Side-chain changes in a minibinder for an HPt domain

The starting design is a helical minibinder of 70 residues that lays its first two helices against the HPt (histidine-containing phosphotransfer) domain of a protein from Micrococcaceae.

Target sequence: MSPFDGLPPVPAIPYDDDTVPLLDSAVLHRLYEDLDNDEGVWKVFIRDFVALLPSRLESLRLAMTTGDSAGAMAAVLSLKTSSQMVGAERLADLALELERLIRQKAFDGDPSVVLPRLAAGCLVQIKQCAHQTRFFLELHL

Starting design: SEEERERFAFLAALLAAKFILQRLENGESSIEDVKEDLKVAIDELAENMREEAERVISEEMEAALERMKQ

Predicted structure:
């Protein structure tokens, strides 16, 4: 029996920290239970996460490139929490790492210099992960 | 409809708060980190929903803190 039978495939694309899964189906199933096993409402939550991803990423990018520390922190925390709720563990982990960097480096230097440099170093990977996450979440819709 | 979208946004904030508070009870997040995450979840709501969300979430946080004492 193939290891792919019965489940949507999770991509095996190499990643710098490949111990963190792109999507944790146990977490996504727990969301289903938290919604009283209402598949319709559950799909709306998944669809809303996917629909809000572009605006969450743009808010993060804009805050970082303009040196807005408070806005960047709000945006990255929003990305982290929403990702955790749907089981997007790799995206959540990337957001957590960026949260830590924003908190440390914004206090150590000029945000108008430090945050754009962080964005240049981090946001391509976050956008790529978000695109992959969206693709696999949409298979559940 | 706009009303349906507002209802789902409010439900999403309450579920996010439930998730965040479970991390507090499990020892996975500090009180300060939890308060920051809760504020972000509330602030994502339209302004007319924030007062009610804050009230409900504050009650949930107080209940979680009381359970942790036992």
């Amino acid at each position: 029996m193939s290891p792919f039978d019965g489940l949507p495939p999770v991509p095996a694309i190499p990643y710098d920290d490949d111990t963190v899964p792109l999507l944790d189906s146990a977490v996504l199933h727990r969301l289903y239970e938290d919604l009283d096993n209402d598949e319709g409402v559950w799909k709306v939550f998944i669809r809303d996460f996917v629909a809000l991803l572009p605006s969450r990423l743009e808010s993060l990018r804009l805050a970082m490139t303009t040196g807005d520390s408070a806005g960047a922190m709000a945006a990255v925390l929003s990305l982290k929490t929403s990702s955790q709720m749907v089981g997007a563990e790799r995206l959540a982990d990337l957001a957590l790492e960026l949260e830590r960097l924003i908190r440390q480096k914004a206090f150590d230097g000029d945000p108008s210099v430090v945050l754009p440099r962080l964005a240049a170093g981090c946001l391509v990977q976050i956008k790529q992960c978000a695109h992959q996450t969206r693709f696999f979440l949409e298979l559940h819709l | 409809s706009e009303e349906e979208r507002e209802r789902f946004a409010f439900l999403a904030a309450l579920l996010a708060a439930k998730f965040i508070l479970q991390r507090l009870e499990n020892g996975e997040s500090s009180i300060e980190d939890v308060k920051e995450d809760l504020k972000v979840a509330i602030d994502e709501l339209a302004e007319n929903m924030r007062e009610e969300a804050e009230r409900v979430i504050s009650e949930e946080m107080e209940a979680a803190l009381e359970r942790m004492k036992q």

On the binder's first helix, Phe8, Leu11, Ala12 and Leu15 gather around target Phe45, and Lys18 pairs with target Asp34. Further along, Phe19 rests on target Gln84 and Met85, and Ile20 on target Thr81. The second helix sets Val40 against target Ala74, Leu77 and Ser78, while its Glu36, Asp37 and Glu44 form salt bridges to target Arg103, Lys80 and Arg56, respectively.

All structures and effects on binding described here come from computer prediction, not measurement. Each trial alters the working design, the best binder so far, which is initially the starting design.

Trial 1 changes Glu44 to Lys, and the predicted effect is strongly negative. Glu44 pairs with target Arg56 and hydrogen bonds to target Ser78, whereas the variant has no reliable placement on the target. Lysine would bring a positive charge up to the arginine, probably replacing attraction with repulsion.

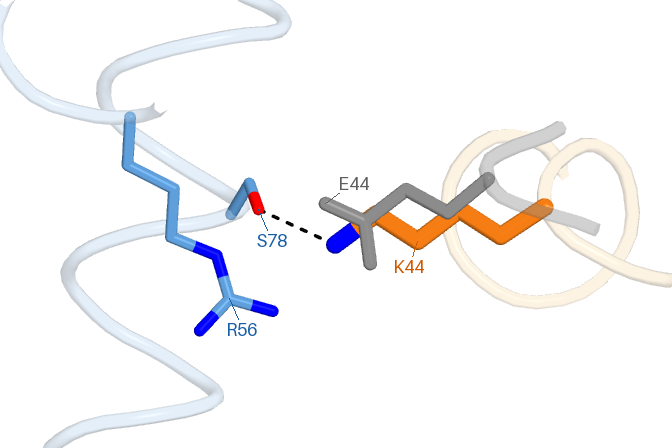
Glu44 to Lys near target Arg56 and Ser78, with the old side chain gray, the new one orange and target residues blue, as in all close-ups. Throughout, dashed lines are the polar contacts of just the one model drawn; the text goes by what most predictions agree on, which may be fewer bonds.

In trial 2, Ala12 to Met leaves predicted binding essentially unchanged. Both side chains lie against target Phe45. There seems to be room for a longer residue, but extra nonpolar bulk alone earns nothing, and Ala12 stays.

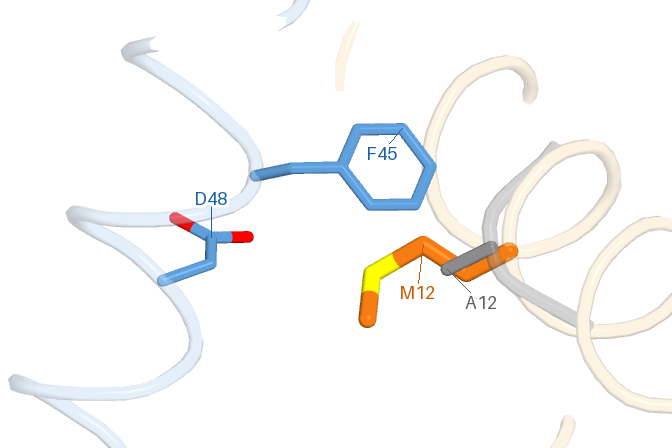
Ala12 to Met beside target Phe45 and Asp48.

With Phe19 to Leu, the design in trial 3 is predicted to bind better. Leucine keeps the ring's contacts with target Gln84 and Met85, and binder Arg23 gains a hydrogen bond to that glutamine. In this setting the smaller side chain may let its neighbor settle more favorably. Leu19 enters the working design.

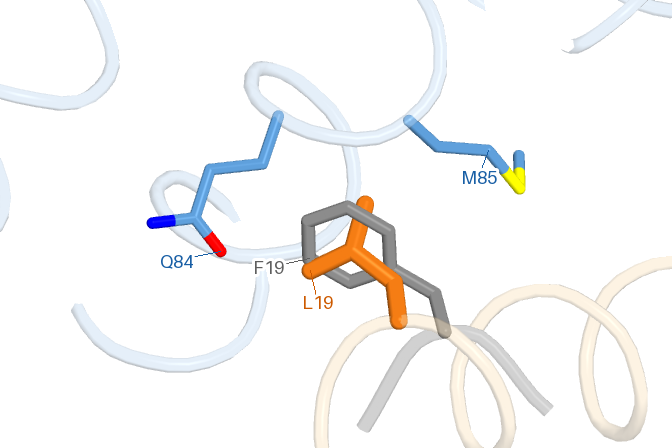
Phe19 to Leu beside target Gln84 and Met85.

Trial 4 combines Phe8 to Arg, Ser29 to Gln and Asp37 to Ser, and the predicted effect is about neutral. Arg8 keeps the phenylalanine's contacts with target Val44 and Phe45, loses target Val41 and adds a salt bridge to target Asp48. Ser37 gives up the bridge to target Lys80, which Gln29, in a loop, only grazes. Gains and losses may cancel, and none of the changes is kept.

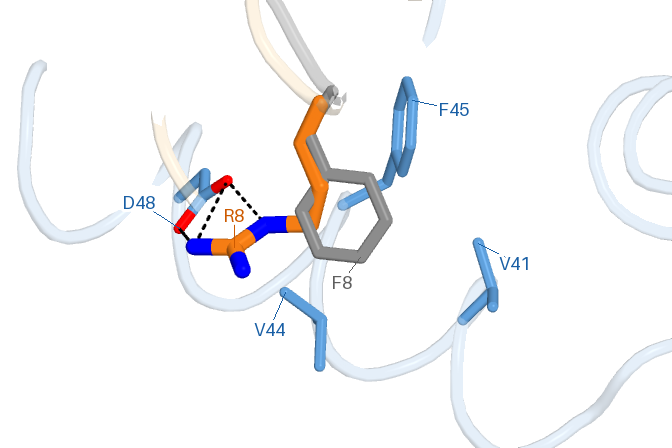
Phe8 to Arg among target Val41, Val44, Phe45 and Asp48.

Trial 5 joins Phe8 to Arg with Leu38 to Ile and Leu65 to Lys. This variant is predicted to bind far worse, and its position on the target is uncertain. Neither leucine makes steady target contact. Since Arg8 is tolerated in trial 4, a plausible cause is that replacing the leucines disturbs the packing of the binder's own helices.

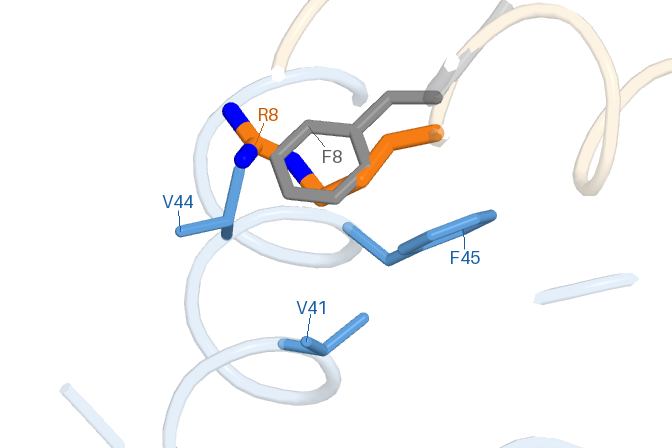
Phe8 to Arg near target Val41, Val44 and Phe45.

Ile20 to Leu, in trial 6, has a large negative predicted effect. Either isomer touches target Thr81, but binder Arg23 loses its hydrogen bond to target Gln84 and moves away from the like charge of target Lys80. These modest shifts do not readily explain so large a drop.

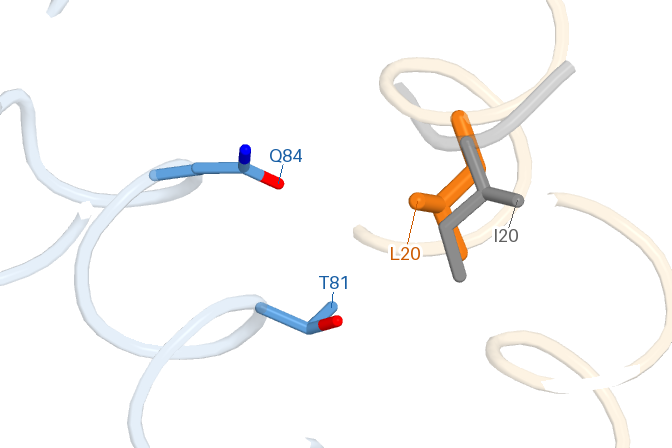
Ile20 to Leu beside target Thr81 and Gln84.

Trial 7 changes Phe8 to Ile, Leu19 to Arg and Gln22 to Arg, and predicted binding is much worse. No dependable complex emerges. Gln22 has no steady contact to lose, but Phe8 and Leu19 both cover nonpolar target side chains. A charge against target Met85 could be costly, though the three changes cannot be separated.

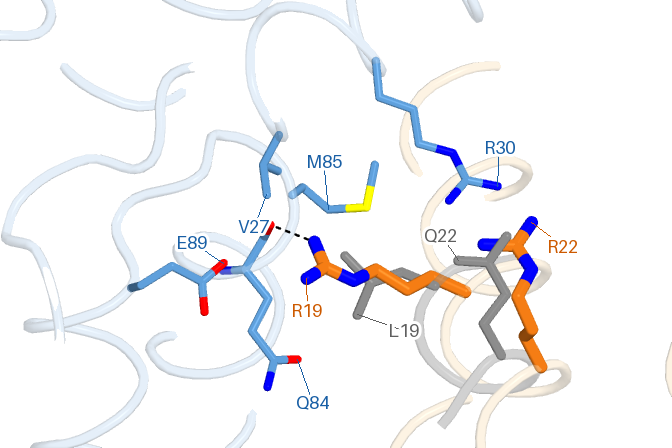
Leu19 to Arg and Gln22 to Arg near target Val27, Arg30, Gln84, Met85 and Glu89.

In trial 8, Leu19 to Phe, Ile20 to Leu and Asp37 to Ser together have a strongly negative predicted effect. Positions 19 and 20 keep their partners, but Ser37 cannot form the salt bridge to target Lys80. Binder Arg23 again loses its bond to target Gln84, and binder Phe8 leaves target Val41. The result resembles that of Leu20 alone, so the lost bridge need not be the cause.

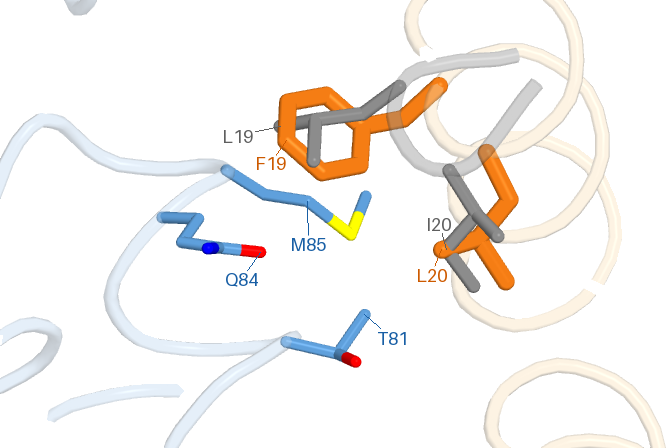
Leu19 to Phe and Ile20 to Leu beside target Thr81, Gln84 and Met85.

Trial 9 changes Glu44 to Tyr, giving a design predicted to bind far worse. It finds no convincing placement. Tyrosine is bulky and uncharged, so it cannot replace the salt bridge to target Arg56. Together with trial 1, this suggests that the site needs the carboxylate itself, and that avoiding a positive charge is not enough.

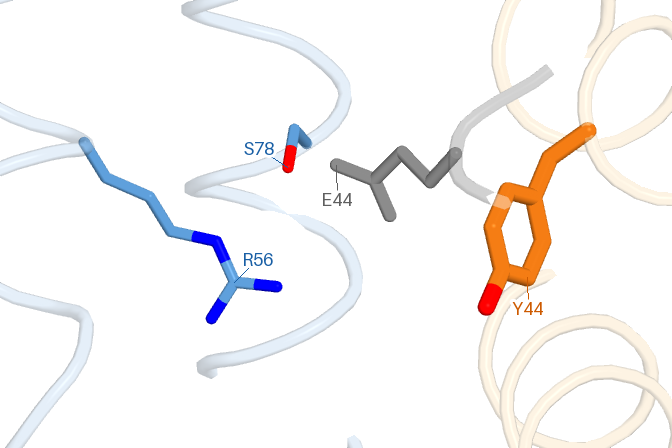
Glu44 to Tyr, laid onto the earlier design's pose, near target Arg56 and Ser78.

For Leu19 to Thr, Asp37 to Tyr and Val40 to Arg in trial 10, the predicted effect is large and negative. The binding arrangement becomes uncertain. Valine fits against target Ala74, Leu77 and Ser78, where a long charged side chain may be hard to accommodate. The other changes shrink the cover over target Met85 and remove the partner of target Lys80, so any of them could contribute.

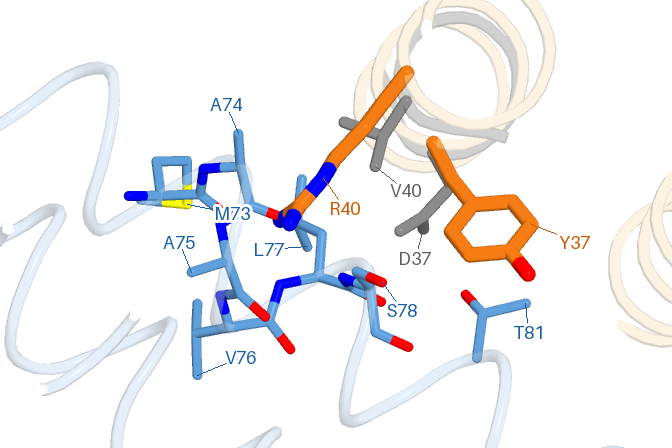
Val40 to Arg and Asp37 to Tyr, laid onto the earlier design's pose, near target Ala74, Leu77, Ser78 and Thr81.

Trial 11 brings Ile20 to Met, Glu36 to Ile and Asp37 to Asn, and the variant is predicted to bind much worse. It has no trustworthy docked structure. Removing both acids would leave target Arg103 and Lys80 without their salt bridges, while the side chain on target Thr81 also changes shape. The blame cannot be assigned to one position.

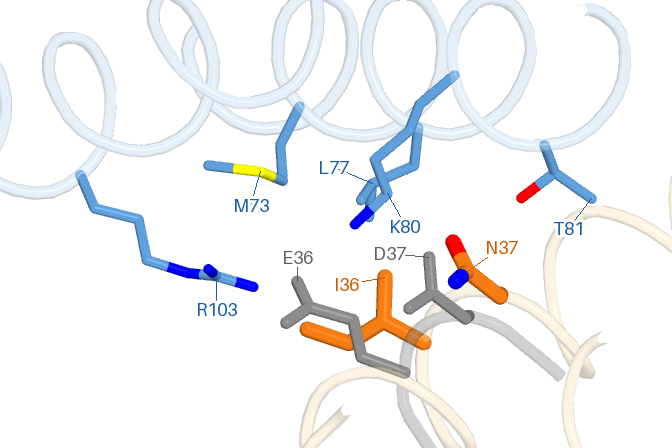
Glu36 to Ile and Asp37 to Asn near target Met73, Leu77, Lys80, Thr81 and Arg103.

Gln22 to Trp, in trial 12, makes predicted binding far worse. The glutamine has no steady partner, and the large ring only brushes target Arg30. Meanwhile binder Arg23 loses its bond to target Gln84, and binder Glu36 comes off target Leu77. The added bulk may shift the binder while offering little in return.

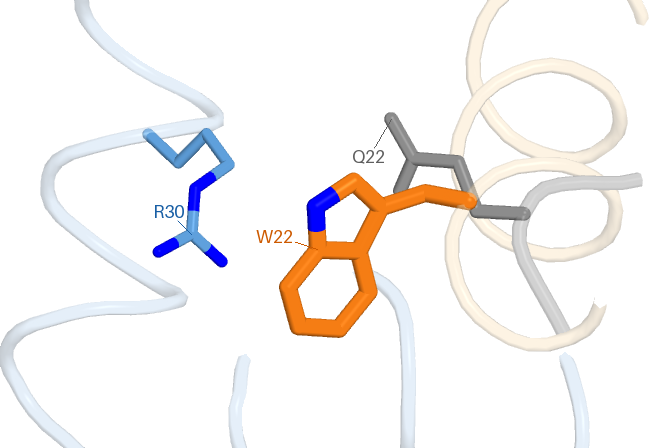
Gln22 to Trp beside target Arg30.

Trial 13 changes Leu15 to Glu, Leu19 to Gln and Glu44 to Ser, with a strongly negative predicted effect. No clear binding position remains. Polar groups replace the leucines that cover target Leu35, Phe45 and Met85, and the acid facing target Arg56 disappears. Each loss is a plausible cause.

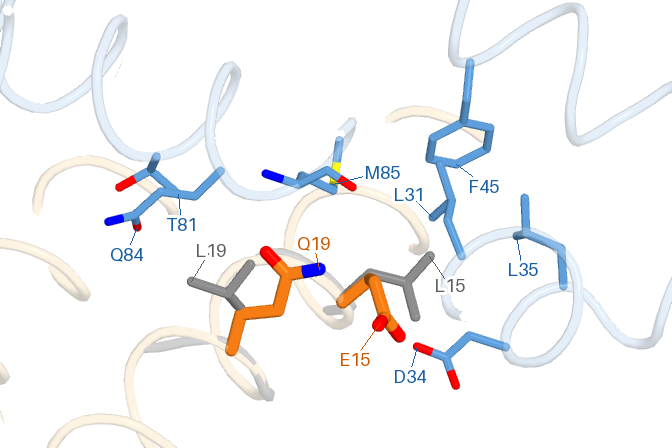
Leu15 to Glu and Leu19 to Gln, laid onto the earlier design's pose, near target Asp34, Leu35, Phe45, Gln84 and Met85.

Trial 14 combines Ala12 to Arg, Ile20 to Leu and Gln22 to Arg, and the design is predicted to bind better. Arg12 retains the alanine's contact with target Phe45 and reaches target Asp48 to form a salt bridge. Arg22, at a previously unengaged position, lies along target Arg30 and pairs with target Asp34. These bridges may outweigh the repulsion from target Arg56 and Arg30 nearby.

Leu20 still touches target Thr81, and binder Arg23 again loses its hydrogen bond to target Gln84. Both features also appear in trial 6, so their cost evidently depends on the surrounding residues or can be offset. All three changes join Leu19 in the working design.

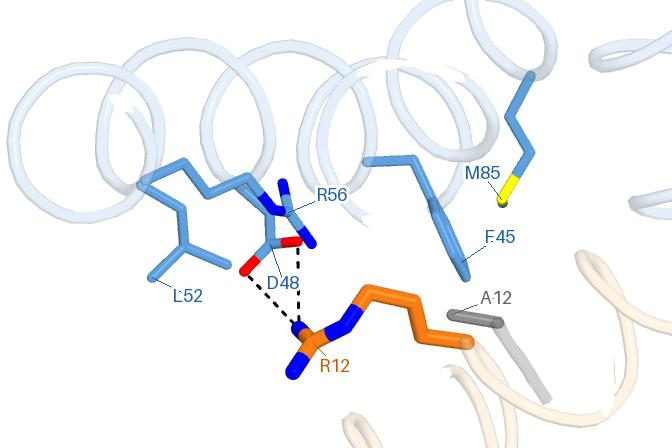
Ala12 to Arg among target Phe45, Asp48, Leu52, Arg56 and Met85.

In trial 15 the changes are Phe8 to Arg, Leu15 to Met and Leu19 to Phe, and the predicted effect is positive. Arg8 gives up target Phe45 but stays on target Val44 and forms a salt bridge with target Asp48. Flexible Met15 keeps target Leu35 and Phe45 and also reaches target Asp34. Phe19 occupies the same site as leucine, on target Gln84 and Met85.

Nearby, binder Leu11 shifts from target Phe45 to Leu35, binder Arg12 reaches target Leu52, and binder Ala16 meets target Met85. The first helix appears to reseat itself, and no single change can claim the gain. All three are carried forward, reversing the change from trial 3.

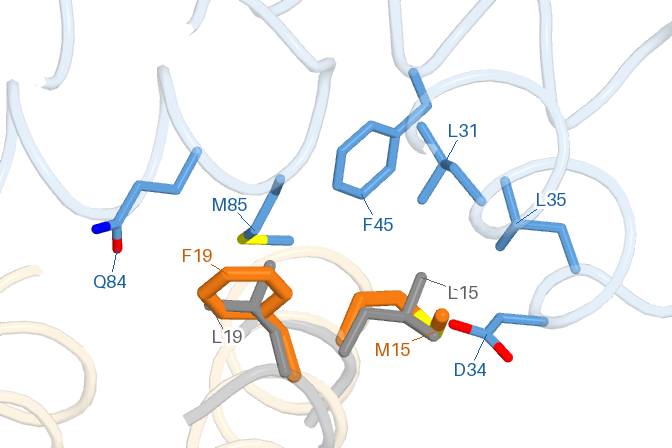
Leu15 to Met and Leu19 to Phe near target Leu31, Asp34, Leu35, Phe45, Gln84 and Met85.

Trial 16, with Arg8 to His, Arg23 to Tyr and Glu36 to Asp, is predicted to bind worse. His8 still touches target Val44 but lacks the bridge to target Asp48. The shorter Asp36 holds target Arg103 yet no longer rests on target Leu77. Tyr23 makes fuller contact with target Gln84 than arginine does, apparently too little to compensate.

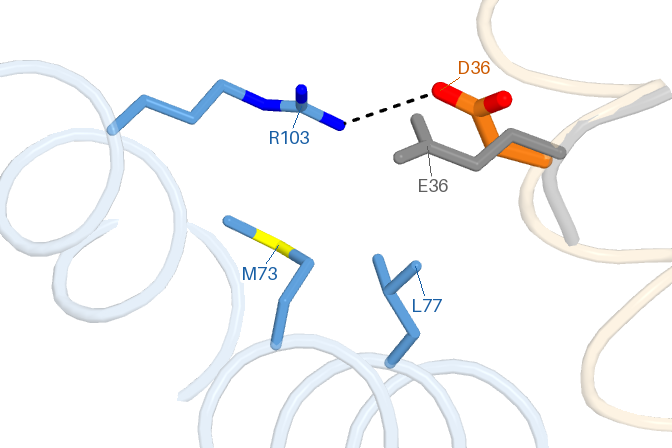
Glu36 to Asp near target Met73, Leu77 and Arg103.

Leu11 to Val, Arg12 to Glu and Arg22 to Lys make up trial 17, and their predicted effect is negative. Val11 falls short of target Leu35. Glu12 puts a like charge beside target Asp48 in place of a salt bridge. Lys22, although still positive, holds neither target Asp34 nor Arg30, which suggests that arginine's reach and broad charged end matter there.

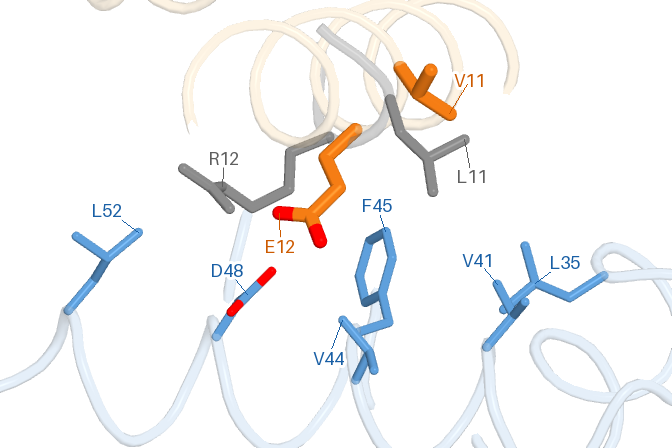
Arg12 to Glu and Leu11 to Val near target Leu35, Val41, Val44, Phe45, Asp48 and Leu52.

Trial 18 changes Asp37 to Ser alone, with no appreciable predicted effect. The salt bridge to target Lys80 gives way to glancing contact with target Leu77 and Thr81. That bridge seems to add little here, perhaps because water solvates the separated charges about as well. The working design keeps Asp37.

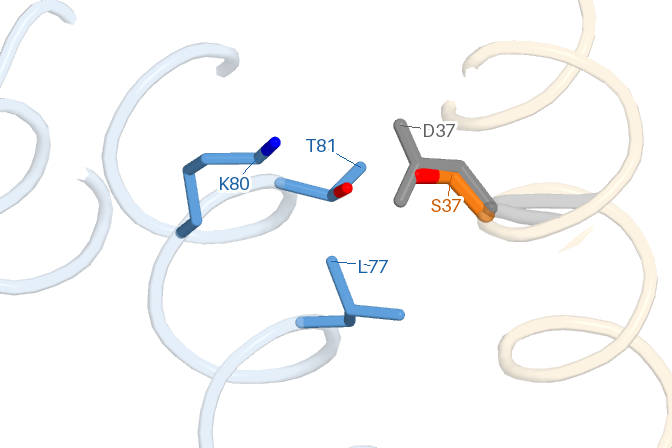
Asp37 to Ser beside target Leu77, Lys80 and Thr81.

With Met15 to Ile, Ser29 to Gln and Ala64 to Ser, trial 19 is predicted to bind about as well as the working design. Isoleucine keeps methionine's contacts with target Asp34, Leu35 and Phe45, suggesting that either nonpolar shape serves. Gln29 only skims target Lys80, and position 64 stays clear of the interface. These changes are not adopted.

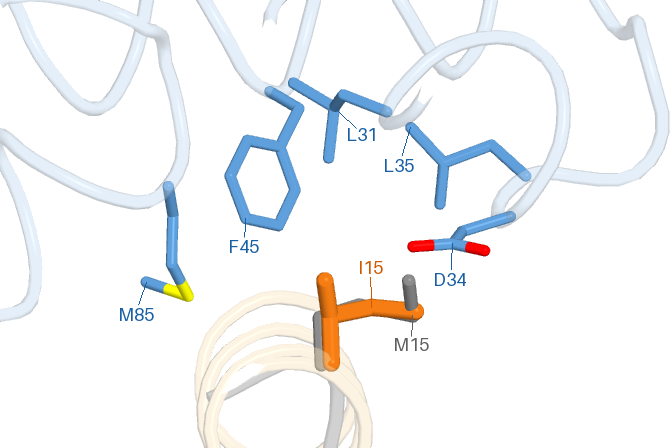
Met15 to Ile among target Leu31, Asp34, Leu35, Phe45 and Met85.

The best design overall is the one from trial 15. It carries Arg8, Arg12, Met15, Leu20 and Arg22 as its differences from the start, has a confidently modelled interface, and is predicted to bind far better than the starting design.

Final design: SEEERERRAFLRALMAAKFLLRRLENGESSIEDVKEDLKVAIDELAENMREEAERVISEEMEAALERMKQ

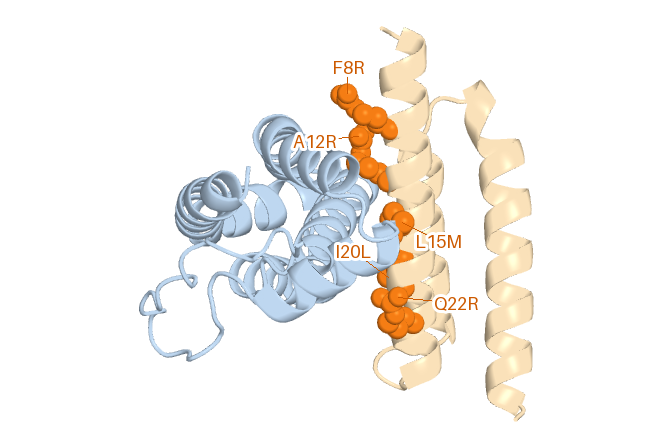
The whole final complex, with the target pale blue, the binder pale orange and side chains that differ from the start as orange spheres.

On this target, the predictions favor a nonpolar core bordered by matched charges. The binder's first helix supplies Leu11 and a residue such as Met, Ile or Leu at position 15 to cover target Leu35 and Phe45, with Phe or Leu at position 19 on target Gln84 and Met85. Position 20 meets target Thr81, and whether Ile or Leu suits it depends on the other residues. At the edges, the favored combinations place arginines at binder positions 8 and 12 for target Asp48, and Arg22 alongside Lys18 for target Asp34.

On the second helix, the predictions most clearly favor Glu44, facing target Arg56 and Ser78. They also support keeping compact Val40 and a glutamate at position 36, long enough to span target Leu77 and Arg103, while Asp37 can give way to serine. They disfavor replacing Glu44 or putting tryptophan at position 22. On the less direct evidence of combined changes, they also disfavor polar or charged residues at positions 15, 19 and 40, an acid at position 12, and disturbing the binder's Leu38 and Leu65.